An exposed aspartate sat amid the isoleucines of a β-strand on the target, TsaB, the dimerization subunit of the tRNA threonylcarbamoyltransferase complex from the Parcubacteria group. That strand and a neighboring helix formed the site for a nanobody binder. Every structure and effect on binding described here was computed rather than measured.

Target sequence: MRKNKNSKNKYILYLNASKDKELDVFLISGNKIIDKIIQAGDYKVSEYLLKLIEQILRNNKIKLTDLKAIMTITGPGPFTSLRIAVAAANTLAYGLEIPVVGITNKQGLTNNEKLVKLGLSKLSTAKVGKYISPFYNRPPNITISKK

Starting nanobody: QVQLVESGGGLVQAGGSLRLSCAVSGRTDFVQYTGWFRQAPGKEREFVATIRAFNGPTLYADSVKGRFTISRDTAKNMVFLQMNSLKIEDTALYYCAVLLGYPIKPPSDLGGYNYWGQGTQVTVSS

Numbering runs sequentially along each chain, not by an antibody scheme. In the binder's CDR1, Asp29 and Phe30 lay against target Ile38, while Gln32 hydrogen-bonded to the backbone of target Lys36. In CDR2, Arg52 formed a salt bridge with the strand's aspartate, Asp35. In CDR3, Tyr102 rested on the target helix. Each design was made from the best one so far, called the working design.

## Design 1: D29I+F54S+N55S

With the starting nanobody as the baseline, D29I+F54S+N55S was predicted to lower affinity sharply. Binder Asp29 had touched target Ile38, Phe54 had covered target Asp35 and Lys36, and Asn55 had hydrogen-bonded to target Asn60. The variant could not be placed reliably on the target, and no single mutation could be blamed.

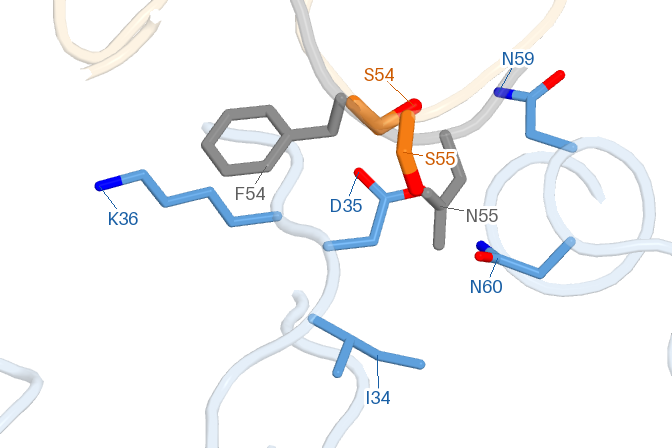
F54S+N55S laid onto the earlier pose near target Asp35, Lys36 and Asn60, with old side chains gray, new ones orange and target residues blue. The close-ups each come from a single predicted structure, whose polar contacts are dashed; only those that persist from model to model count as bonds in the text.

## Design 2: P103Q+N114S

The P103Q+N114S variant was expected to gain affinity, and it became the working design. Binder Pro103 had leaned on target Gln55, whereas Gln103 made a backbone hydrogen bond to it. Binder position 114 had no stable contact before or after. The new bond plausibly helped, although the mutations were not separated.

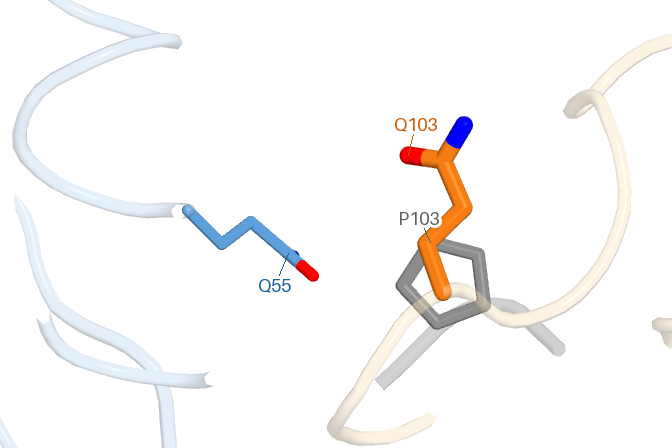
P103Q beside target Gln55.

## Design 3: F54G

F54G was evaluated for its effect on binding, and the prediction was strongly unfavorable. The binder's phenyl ring had lain along target Ile33 through Lys36, and with glycine no dependable binding arrangement emerged. Removing the side chain probably cost this packing and may have loosened CDR2.

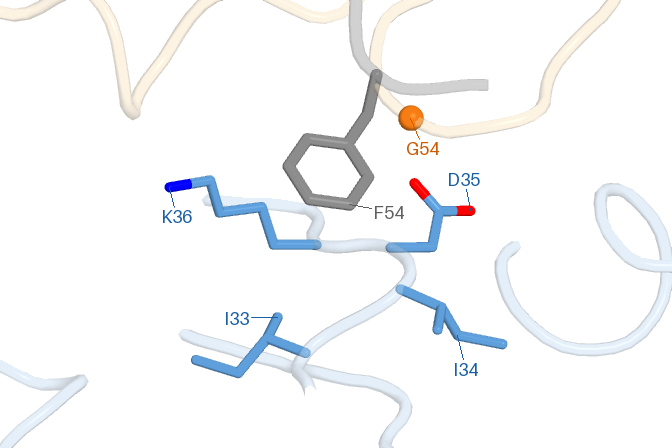
F54G beside target Ile33, Ile34, Asp35 and Lys36.

## Design 4: F30L

Relative to the working design, F30L raised predicted affinity and was carried forward. Binder Leu30 kept the contacts with target Ile38 and Ala40 but dropped the one with target Glu22. Leucine may have fitted this small nonpolar patch without pressing a ring against a carboxylate.

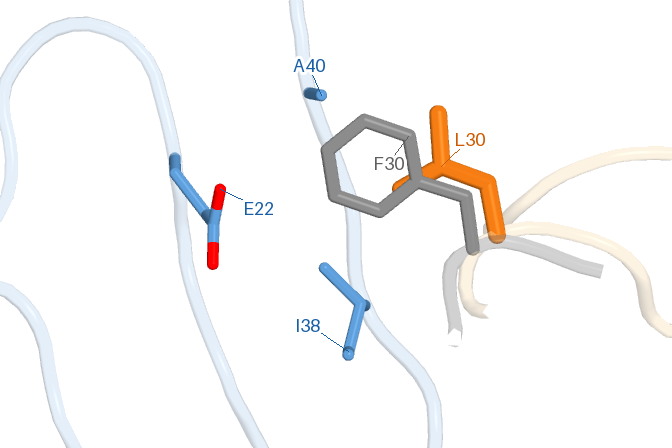
F30L with target Glu22, Ile38 and Ala40.

## Design 5: L30N+G101S+Y102I

The L30N+G101S+Y102I variant was predicted to lose much affinity. The binder's polar Asn30 no longer reached target Ala40, and Ser101 lost the backbone hydrogen bond that glycine had made to target Gln55. Binder Ile102 kept tyrosine's partners, but Gln32 and Gln103 lost their hydrogen bonds to the target, suggesting a disturbance beyond the mutated positions.

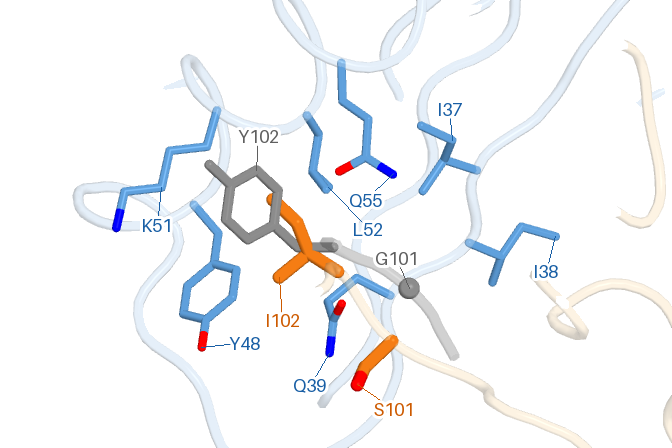
G101S+Y102I near target Gln39, Tyr48, Lys51, Leu52 and Gln55.

## Design 6: F54T

The computed effect of F54T on binding was neutral, so phenylalanine stayed. Binder Thr54 exchanged packing against target Asp35 and Lys36 for a hydrogen bond to Asp35, and binder Asn55 regained its bond to target Asn60. Polar contacts apparently compensated for the missing ring.

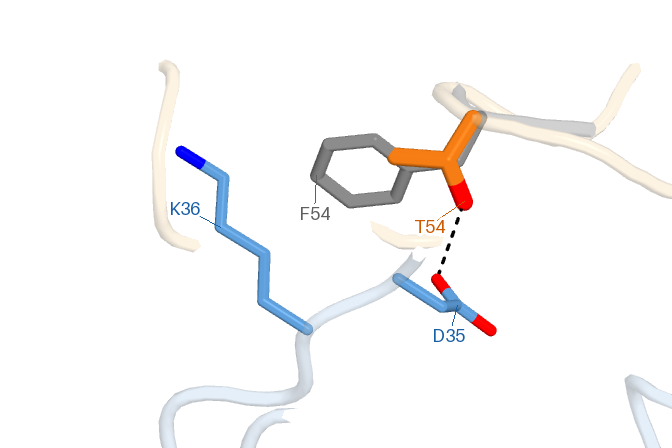
F54T beside target Asp35 and Lys36.

## Design 7: D29N+F54L+N55A

Against the working design, D29N+F54L+N55A greatly lowered modelled affinity. Binder Asn29 still met target Ile38, Leu54 still covered target Asp35 and Lys36, and Ala55 gave up only a glancing contact with target Ile34. These small changes did not explain so large a loss.

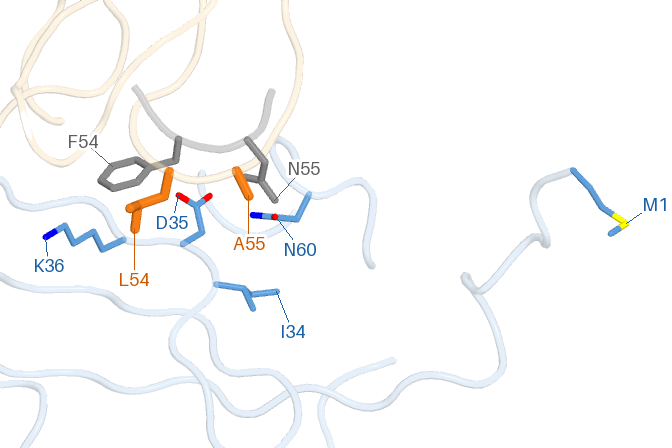
F54L+N55A near target Ile34, Asp35, Lys36 and Asn60.

## Design 8: F54R+Y102N+Q103T

The F54R+Y102N+Q103T variant was expected to lose affinity. It nevertheless gained contacts: binder Arg54 formed a salt bridge with target Asp35, Asn102 and Thr103 added hydrogen bonds to target Gln39 and Gln55, and Ile104 moved onto the helix. However, Asn102 lost tyrosine's packing against target Lys51, Leu52 and Gln55. Exposed polar bonds compete with water and may not have repaid that loss.

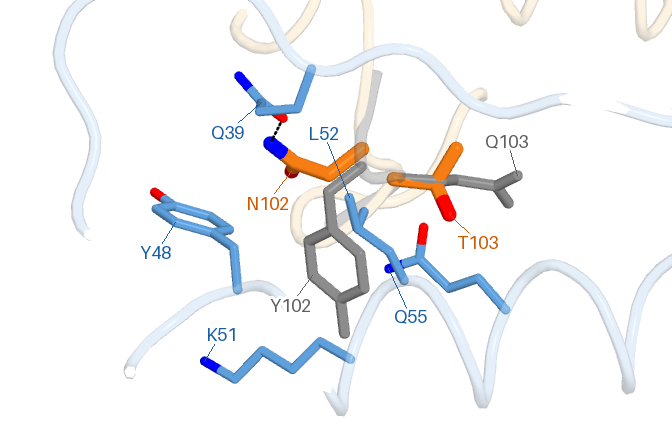
Y102N+Q103T with target Gln39, Tyr48, Lys51, Leu52 and Gln55.

## Design 9: L30I+Q103S+K105D

L30I+Q103S+K105D was assessed, and its predicted effect on binding was unfavorable. Binder Ile30 retained target Ile38 and Ala40, and position 105 made no lasting contact in either form. Binder Ser103 only grazed target Gln55, so the missing backbone hydrogen bond was one possible cause.

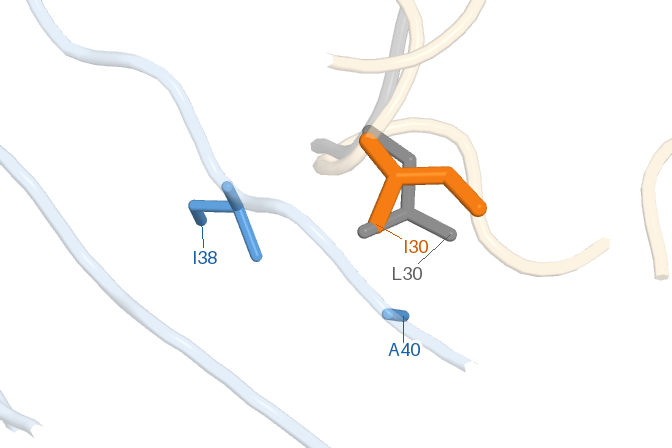
L30I beside target Ile38 and Ala40.

## Design 10: R27H+Y102M+Q103M

With the working design as the baseline, R27H+Y102M+Q103M lowered computed affinity steeply. Binder His27 lost arginine's salt bridge to target Glu22, and Met102 kept tyrosine's partners except target Gln55. Binder Met103 preserved the backbone bond, while Asp29 gained a salt bridge to target Lys36. Losing the arginine, the aromatic ring or both may have outweighed that gain.

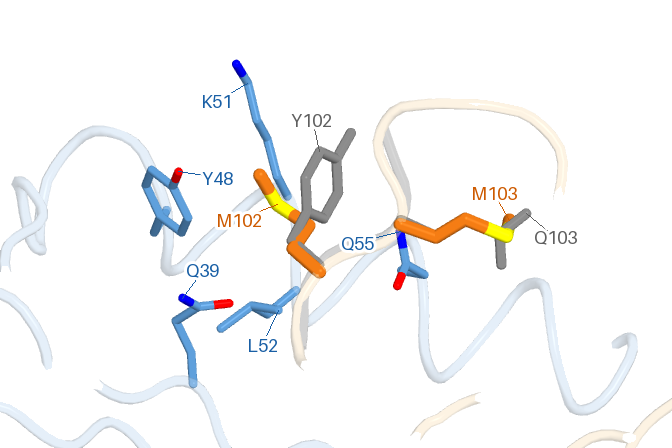
Y102M+Q103M with target Gln39, Tyr48, Lys51, Leu52 and Gln55.

## Design 11: D29A+R52K

The D29A+R52K variant was predicted to bind far more weakly. Binder Ala29 scarcely reached target Ile38, though Lys52 kept both the salt bridge to target Asp35 and the contact with target Asn59. The cause could have been reduced CDR1 packing, or lysine's amine substituting poorly for arginine's broad, flat guanidinium group.

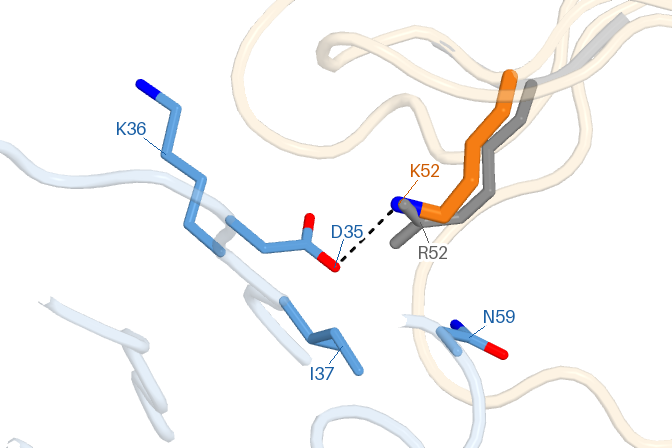
R52K near target Asp35, Lys36, Ile37 and Asn59.

## Design 12: G111K

G111K was evaluated next, and the prediction for binding was neutral, so it was not adopted. Neither glycine nor lysine at this binder position made a persistent target contact.

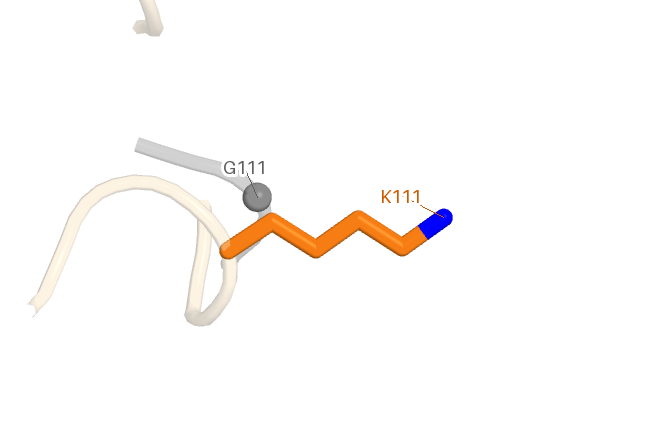
G111K, with no target residue close enough to be drawn.

## Design 13: R52Q

Compared with the working design, R52Q severely reduced predicted affinity. Binder Gln52 only brushed target Asp35, losing both the salt bridge and the packing against target Asn59. This single mutation suggested that the site favored a long, positively charged side chain here.

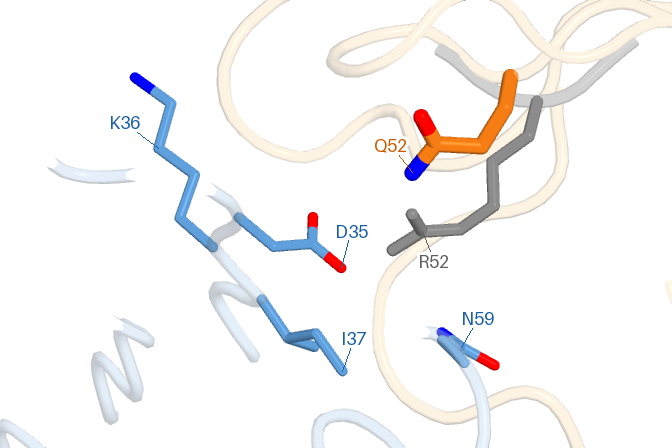
R52Q near target Asp35, Lys36, Ile37 and Asn59.

## Design 14: L30I+Q103S

The L30I+Q103S variant was expected to lose affinity. Binder Ile30 touched target Ile38 but not Ala40, Ser103 again lacked the bond to target Gln55, and Asp29 approached the like-charged target Glu22. The pair thus did harm without the K105D of design 9, although the share of each mutation remained unknown.

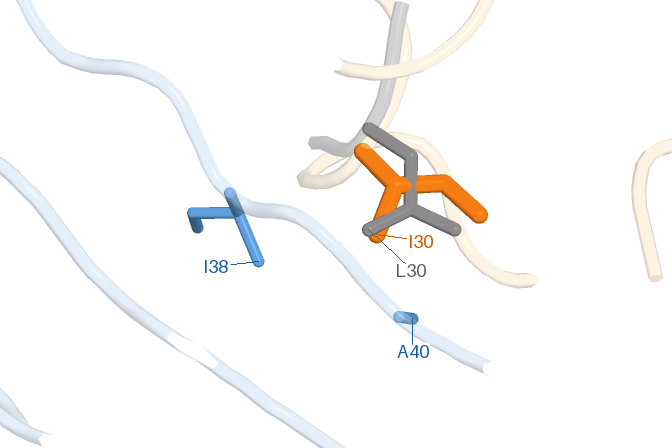
L30I with target Ile38 and Ala40.

## Design 15: A53R+I104S+G111K

The computed effect of A53R+I104S+G111K on binding was favorable, and all three mutations were kept. None of these binder positions engaged the target steadily before or after, and binder Tyr102 even lost its contact with target Gln55, so the contacts did not explain the gain. G111K had been neutral alone, which pointed to the other mutations or to the combination.

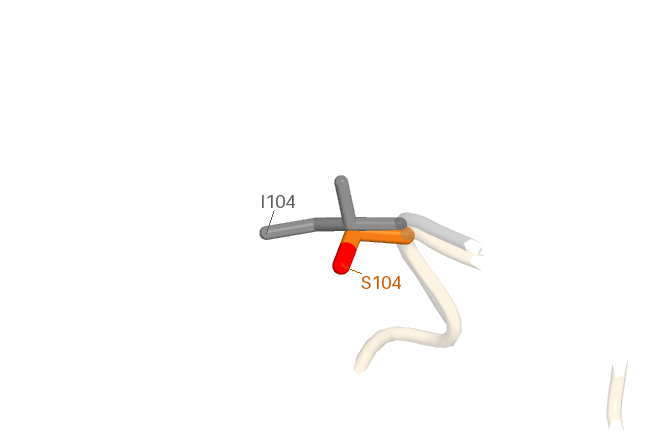
I104S, with no target residue close enough to be drawn.

## What the predictions favored

Design 15 was the best overall, with far better predicted binding than the starting nanobody. It carried F30L+A53R+P103Q+I104S+G111K+N114S, and its interface was modelled with confidence.

Final sequence: QVQLVESGGGLVQAGGSLRLSCAVSGRTDLVQYTGWFRQAPGKEREFVATIRRFNGPTLYADSVKGRFTISRDTAKNMVFLQMNSLKIEDTALYYCAVLLGYQSKPPSDLKGYSYWGQGTQVTVSS

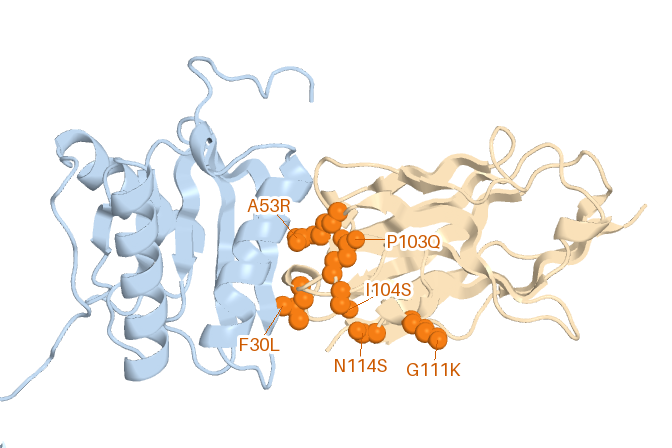
The final complex, with the target pale blue, the binder pale orange and side chains that differ from the start as orange spheres.

Along the target strands, the predictions favored arginine at binder position 52, paired with target Asp35, and leucine at position 30, against target Ile38 and Ala40. Binder position 54 accepted phenylalanine for packing or threonine for hydrogen bonding. The best design also retained binder Arg27 opposite target Glu22, Asp29 on target Ile38 and Gln32 bonded to the target backbone, though none was tested alone.

Along the helix, the predictions favored the ring of binder Tyr102 against target Tyr48, Lys51 and Leu52, flanked by Gly101 and Gln103 making backbone hydrogen bonds to target Gln55. That evidence came only from combined mutations.

The clearest binder changes to avoid were glutamine at position 52 and glycine at 54. Every combination that replaced Asp29 or Tyr102, or paired Ile30 with Ser103, also lowered predicted affinity, even when it added polar contacts.